The target is the crossover junction endodeoxyribonuclease RusA from Oxalobacter.

Target sequence: MIELTLPYPISANRYWRTYLPRGCAAPVTTVSPEARAYQNRVRRAAREAGVLCPFPGRVAVSYVLYPKRPLDWVRRQRMNPARWDDSVQCMDLDNAQKVLFDAMEGIVYENDNLIRRIEGERAVPDGDARVLVTVEPIEDLVEPVADDSQDVDEASGNLPLDKRFLVNCRVMTPTGRMARVRRYLVGSSKKDHFERLICEYADGKRTNDWVTLQPQFLVKLD

Starting nanobody sequence: QVQLVESGGGMVQPGGSLRLSCAASGFDFSIHSMAWVRRAPGKGPEWVSTINMLGRSTYYADSVKGRFTISRDNAKNTLYLQMNSLKPEDTALYYCARYRQAFIPGDLGALDYWGQGTQVTVSS

Backbone model:
């Protein structure tokens, strides 16, 4: 289960833009700079919550959209206690959902095609605009057939990657350089079963100096 | 400072009922999933139940499913465990505990703060 407090989504009109590239006969739709900024805020919130790879399986997604509480909310509540928040400006849930789910794809879950259940709610505003999100793994229809090559041995090194390598732990790379573990990558298809660690070199030689390696090529220093 | 204070424990006969409460303070209760964990005499901690921050998703250990109900009241910063059809094997010290934001329900290693516990004793 993953629980995130995310920024209020930007509008779909600001998230995607369409333009005609030079030398092209047809327009291209792509994410805007504002959409990339929103995606980066989602990525940051996910990283801080300890979400290191997109979940590859079936998920349920639940969200609660909080519009910003207007400055005159007390007057509105006094005038219509039962429904005062109906007058508060808020994105339509479907538009908010479309942006939110695109921004989480490749960060929280691999593919929005595997979302099996969605629950959306507009909340009574209580202050700041935001969206609360819960992403819950769903079990497959039939348990996977056990493969003897994939059996978990509690006494062996088959522990989950997040129990073998902590985020920010120091590791030695095969070239003798020190790095810190920043993220995990877990293979999720029949074609890619390899677990990998995204490591940032800590020796100060370069900025954005990163390496992705399988666990067996790293020596833990912590 | 994070505080979790359990209450509502006591002695009860088999088949009886108890309701546990956990008062939370020092953090934003409404954005944290919560768990109940128990420790029987001479045994290690056993996960009992989990509830998500919205109160919509609930999870139970197989040993308590159908008998126990986890709930929360975010307005009161309170977690609850309704325990029905109590058995002698339910005798334990019951803890309220808080999850980090990303967790697997039932993973004791994902619990970052624990209460002091409340004793539940089921005996004839």
């Amino acid at each position: 289960m993953i629980e995130l407090t995310l920024p209020y989504p930007i509008s779909a009109n600001r998230y995607w833009r369409t333009y005609l590239p030079r030398g092209c006969a047809a327009p291209v739709t792509t994410v805007s700079p504002e959409a990339r900024a929103y995606q980066n805020r989602v990525r940051r919130a996910a990283r801080e919550a300890g979400v290191l790879c997109p979940f590859p399986g079936r998920v349920a997604v639940s969200y609660v959209l909080y519009p910003k509480r207007p400055l005159d909310w007390v007057r509105r509540q006094r005038m219509n206690p039962a429904r005062w928040d109906d007058s508060v400006q808020c994105m339509d849930l479907d538009n908010a959902q479309k942006v939110l789910f695109d921004a989480m794809e490749g960060i929280v879950y691999e593919n929005d095609n595997l979302i099996r259940r969605i629950e959306g709610e507009r909340a009574v505003p209580d202050g700041d605009a935001r969206v609360l999100v819960t992403v819950e793994p769903i079990e497959d229809l039939v348990e996977p057939v056990a493969d003897d090559s994939q059996d978990v041995d509690e006494a062996s090194g088959n522990l989950p990657l997040d129990k073998r390598f902590l985020v920010n732990c120091r590791v030695m790379t095969p070239t003798g350089r020190m790095a810190r573990v920043r993220r995990y990558l877990v293979g999720s298809s029949k074609k890619d079963h390899f677990e990998r660690l995204i490591c940032e070199y800590a020796d100060g030689k370069r900025t954005n100096d990163w390496v992705t390696l399988q666990p067996q090529f790293l020596v833990k220093l912590d | 400072q994070v505080q979790l204070v359990e209450s509502g424990g006591g002695m009860v006969q088999p088949g009886g009922s108890l309701r546990l409460s956990c008062a939370a303070s020092g953090f934003d209760f409404s954005i944290h999933s919560m768990a109940w964990v128990r420790r029987a005499p001479g045994k290690g901690p056993e996960w009992v139940s989990t509830i998500n921050m919205l109160g919509r998703s609930t999870y139970y250990a197989d040993s308590v499913k159908g008998r126990f109900t986890i709930s929360r009241d975010n307005a009161k910063n309170t977690l609850y465990l309704q325990m029905n059809s109590l058995k002698p094997e339910d005798t334990a010290l019951y803890y309220c505990a808080r999850y980090r934001q990303a967790f697997i329900p039932g993973d004791l290693g994902a619990l970052d703060y624990w209460g002091q516990g409340t004793q539940v004793t089921v005996s004839s």

All structures and binding changes described here are computational predictions, not measurements.

The first candidate makes two swaps in the nanobody, S33A and Q101K (numbered sequentially along the chain), and ranks lower than the starting design. Beforehand, Ser33 in CDR1 hydrogen-bonds to the target's Glu3 through both backbone and side chain, while Gln101 in CDR3 pairs backbones with Glu3 and rests against target Ala49. The candidate cannot be placed reliably on RusA, and neither swap can be blamed alone. The starting design remains the parent, the best so far and the basis for further swaps.

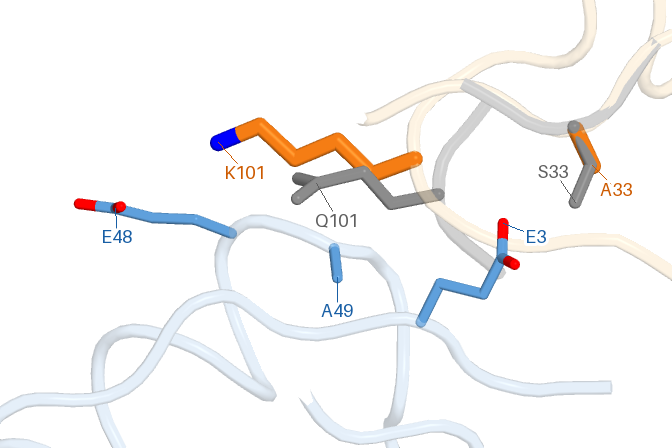
Q101K and S33A, laid onto the parent's pose near target Glu3, Glu48 and Ala49, with old side chains gray, new ones orange and target residues blue. In every panel, a dashed line is a polar contact in that particular model; only those that persist from model to model count as bonds in the text.

With Q101N alone, predicted affinity decreases. Asparagine keeps glutamine's amide but is one methylene shorter, so it may fall short of target Ala49, although the modelled complex is too uncertain to show this. Gln101 stays.

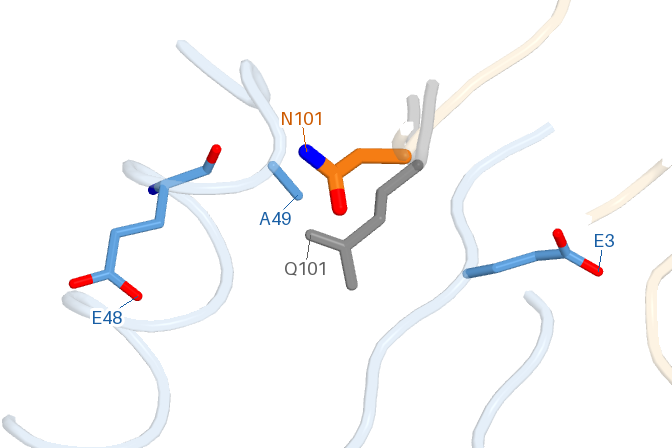
Q101N on the parent's pose, beside target Glu3, Glu48 and Ala49.

Combining R56F, S57A and A102K is predicted to impair binding. In the parent's CDR2, Arg56 forms salt bridges with target Glu119 and Glu121 and a hydrogen bond with Ser62, and the binder's Ser57 hydrogen-bonds to target Glu136. Ala102 in CDR3 only grazes the target. Phenylalanine and alanine cannot supply those polar side-chain contacts, a plausible cost, but no dependable binding mode emerges and the three effects cannot be separated. All are dropped.

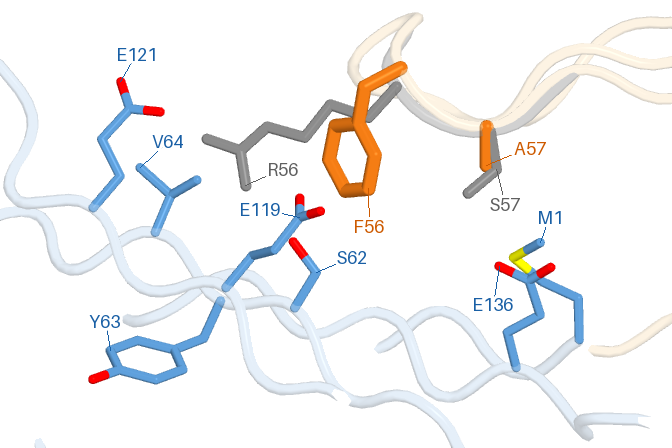
R56F and S57A on the parent's pose, with target residues including Ser62, Glu119, Glu121 and Glu136.

The candidate carrying S33G ranks higher and becomes the parent. Glycine gives up the side-chain hydrogen bond to target Glu3 but keeps the backbone one. The nanobody shifts, bringing its Leu54 against target Leu132 and its Phe103 against Glu3. Removing the side chain seems to allow a closer fit that is worth more than the lost bond.

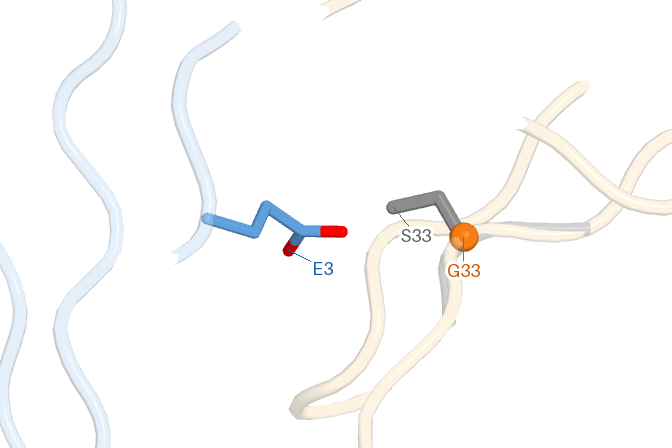
S33G beside target Glu3, with the old binder laid onto the new pose.

Predicted affinity decreases sharply when M53F and S57T are made together, and neither is kept. The parent's Met53 in CDR2 makes a backbone hydrogen bond to target Glu3 and lies against Glu3, Leu132 and Val133, all in strands. A rigid ring may fit this surface less well than flexible methionine, or threonine's extra methyl may disturb the bond to target Glu136. The candidate's placement is too doubtful to decide.

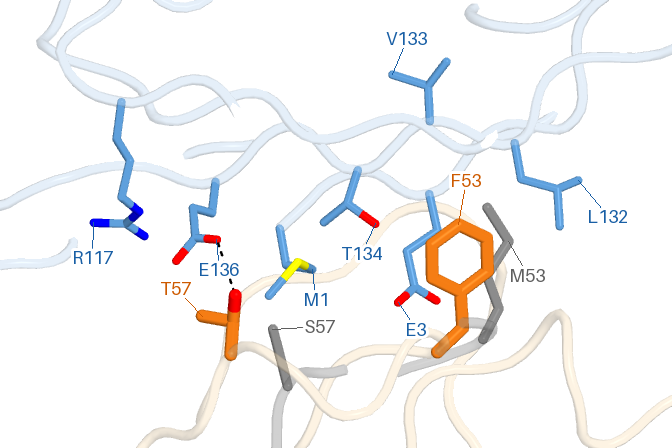
M53F and S57T among target residues including Glu3, Leu132, Val133 and Glu136.

Q101L is predicted to impair binding, leaving the parent unchanged. Leucine preserves both the backbone pairing with target Glu3 and the packing against Ala49, so the contacts do not explain the loss.

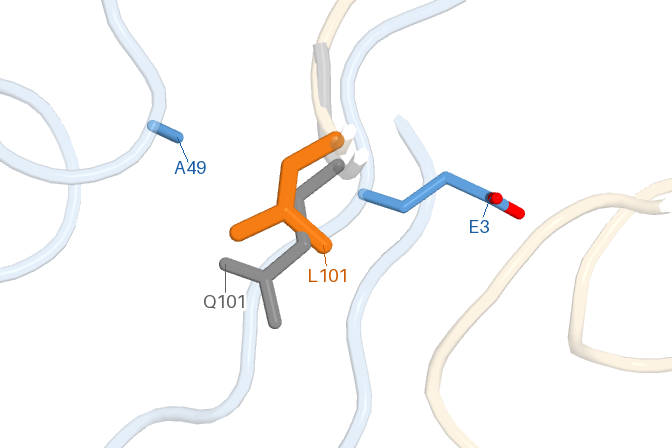
Q101L next to target Glu3 and Ala49.

A candidate with G33K, S57V and D107E ranks far lower and is set aside. Lysine puts a long side chain where the parent's Gly33 approaches target Glu3, and valine removes the hydroxyl that bonds to target Glu136. Either looks more costly than lengthening Asp107 in CDR3, which only brushes target Trp210, but there is no trustworthy model of the complex to support that reading.

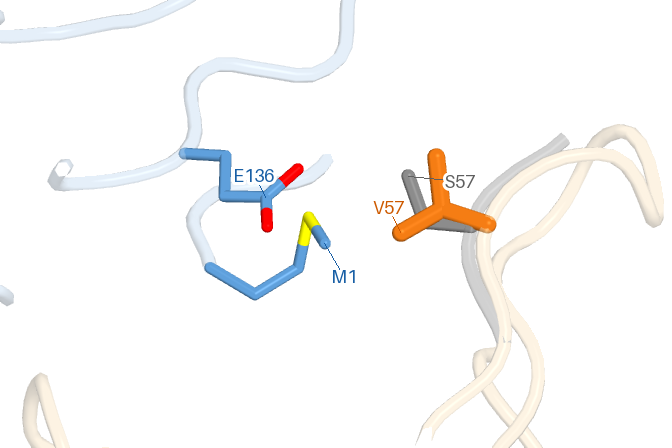
S57V on the parent's pose, near target Met1 and Glu136.

With N52T, R100A and A102V, predicted affinity increases greatly, and all three pass into the new parent. Thr52 in CDR2 keeps asparagine's contact with target Met1 and adds Thr134. Val102 packs against target Ile2 and Gly50, in a region that alanine only skimmed, and the binder's Leu54 gains target Tyr63. Ala100 in CDR3, meanwhile, loses arginine's salt bridge to target Asp209. Better packing by two small branched side chains is a likely source of the gain, though no swap is tested alone.

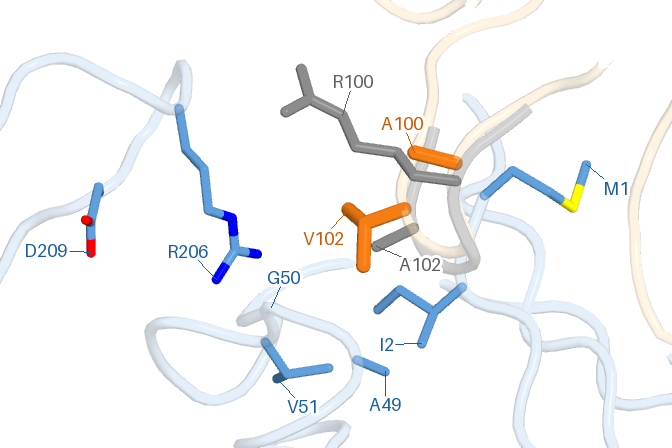
A102V and R100A, with target residues including Ile2, Gly50 and Asp209.

Pairing T52N with V102F is predicted to impair binding severely, so the parent keeps Thr52 and Val102. Asparagine previously lacked the contact with target Thr134, and phenylalanine may be too large for the space valine fills beside target Ile2 and Gly50. Both explanations are tentative, since the candidate finds no convincing position on RusA.

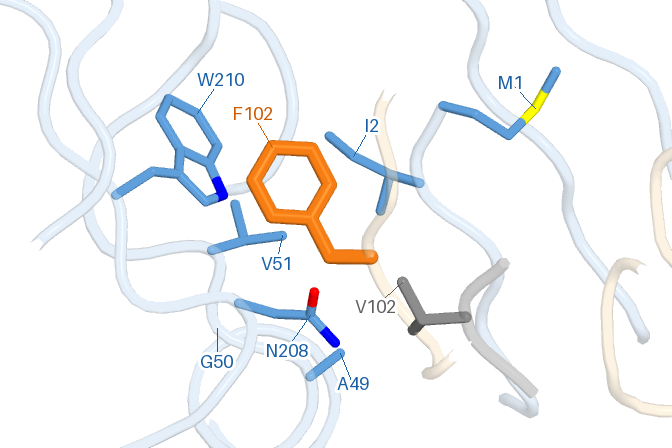
V102F amid target residues including Ile2, Ala49, Gly50 and Val51.

The combination of A100R and Q101K ranks higher and is carried forward. Lys101 makes the same contacts as glutamine with target Glu3 and Ala49, while Arg100, like the alanine it replaces, has no stable partner on the target. The binder's Val102 does gain contact with target Val51, but the swapped residues' own contacts leave the improvement unexplained.

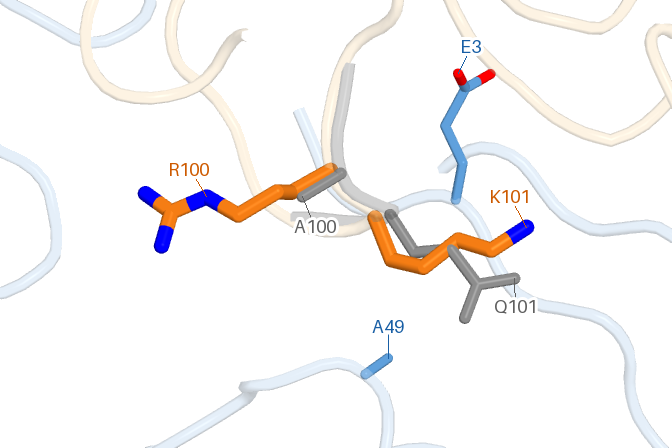
Q101K and A100R with target Glu3 and Ala49, the old binder laid onto the new pose.

I104Y leaves predicted affinity about the same. The parent's Ile104 in CDR3 lies against target Phe217, whereas tyrosine only lightly meets target Met1. The Phe217 contact therefore appears dispensable, but with nothing gained, isoleucine is retained.

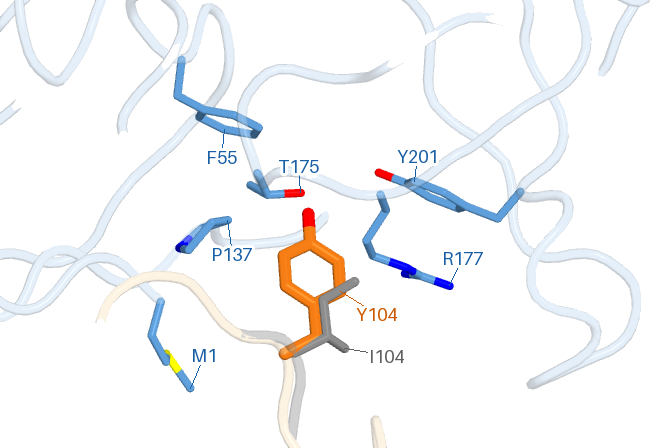
I104Y with target residues including Met1, Phe55 and Pro137, the old binder laid onto the new pose.

At the neighbouring position, F103I causes a large decrease in predicted affinity. The parent's Phe103 pairs backbones with target Met1 and packs against Met1 and Glu3; with isoleucine, the complex is no longer modelled reliably. Both residues are hydrophobic, which suggests that the ring's reach and flat shape matter. Phe103 stays.

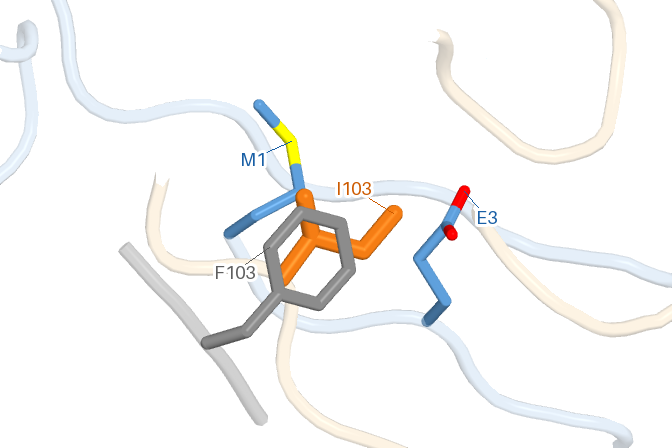
F103I on the parent's pose, beside target Met1 and Glu3.

The reversal K101Q ranks about level with the parent, which keeps its lysine. Glutamine holds the same contacts with target Glu3 and Ala49 and adds a hydrogen bond to the Glu3 backbone, to no evident benefit. Since the two residues are interchangeable here, the earlier gain from A100R with Q101K probably owes more to Arg100, despite its lack of a lasting contact.

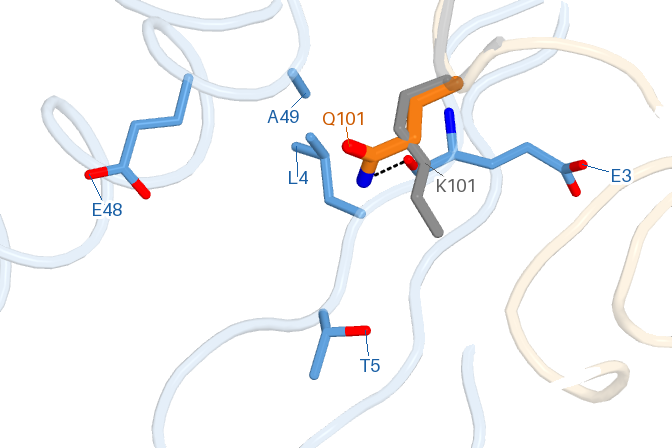
K101Q near target Glu3, Leu4, Thr5, Glu48 and Ala49.

Y59V is predicted to impair binding and is not adopted. The parent's Tyr59 in CDR2 both packs against target Met1 and hydrogen-bonds to Glu136. Valine maintains neither contact, and the nanobody shifts, presumably because a short nonpolar side chain can replace neither ring nor hydroxyl.

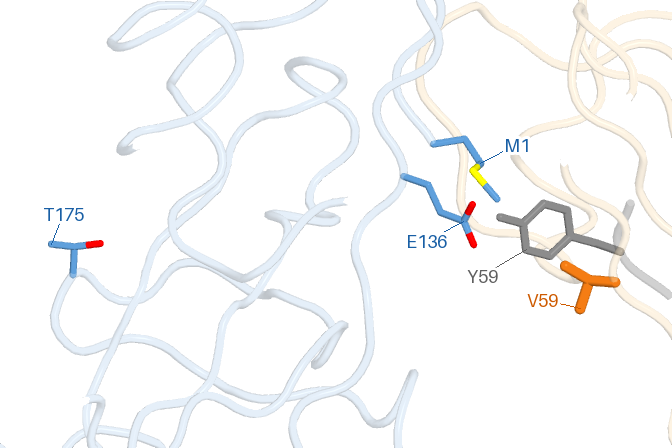
Y59V with target Met1, Glu136 and Thr175.

The best design overall carries S33G, N52T, Q101K and A102V, and its predicted affinity is far higher than that of the start.

Final sequence: QVQLVESGGGMVQPGGSLRLSCAASGFDFSIHGMAWVRRAPGKGPEWVSTITMLGRSTYYADSVKGRFTISRDNAKNTLYLQMNSLKPEDTALYYCARYRKVFIPGDLGALDYWGQGTQVTVSS

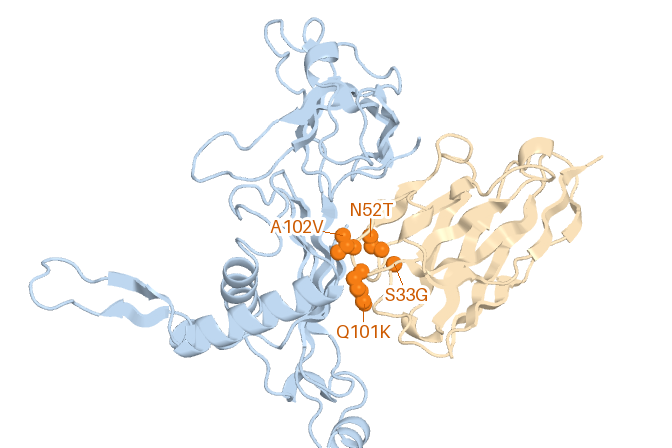
The whole final complex, with the target pale blue, the binder pale orange and side chains that differ from the start as orange spheres.

The predictions favor a binder that grips the N-terminal residues of RusA, Met1 to Glu3, through backbone hydrogen bonds from its positions 33, 53, 101 and 103, with close packing around them. In the binder, glycine is preferred at 33 and aromatic phenylalanine at 103. Position 101 does best with a long, polar-tipped side chain, lysine or glutamine. Small branched residues at 52 and 102, threonine and valine, are favored as a pair, and arginine appears useful at 100 for reasons the contacts do not reveal. Position 104 accepts isoleucine or tyrosine.

CDR2 covers the target's adjoining strands. Its hydrophobic Met53 and Leu54 lie on the patch around target Val64, Leu132 and Val133, its positive Arg56 meets target Glu119 and Glu121, and its Ser57 and Tyr59 offer hydroxyls to target Glu136. Of these five, only Tyr59 is tested alone.

The predictions argue against asparagine or leucine at binder position 101, and against trading the rings at 59 and 103 for branched aliphatic side chains. Less certainly, because the swaps come in combinations, they also disfavor bulk at 33, phenylalanine at 53 or 102, and loss of the polar groups that face the target's glutamates.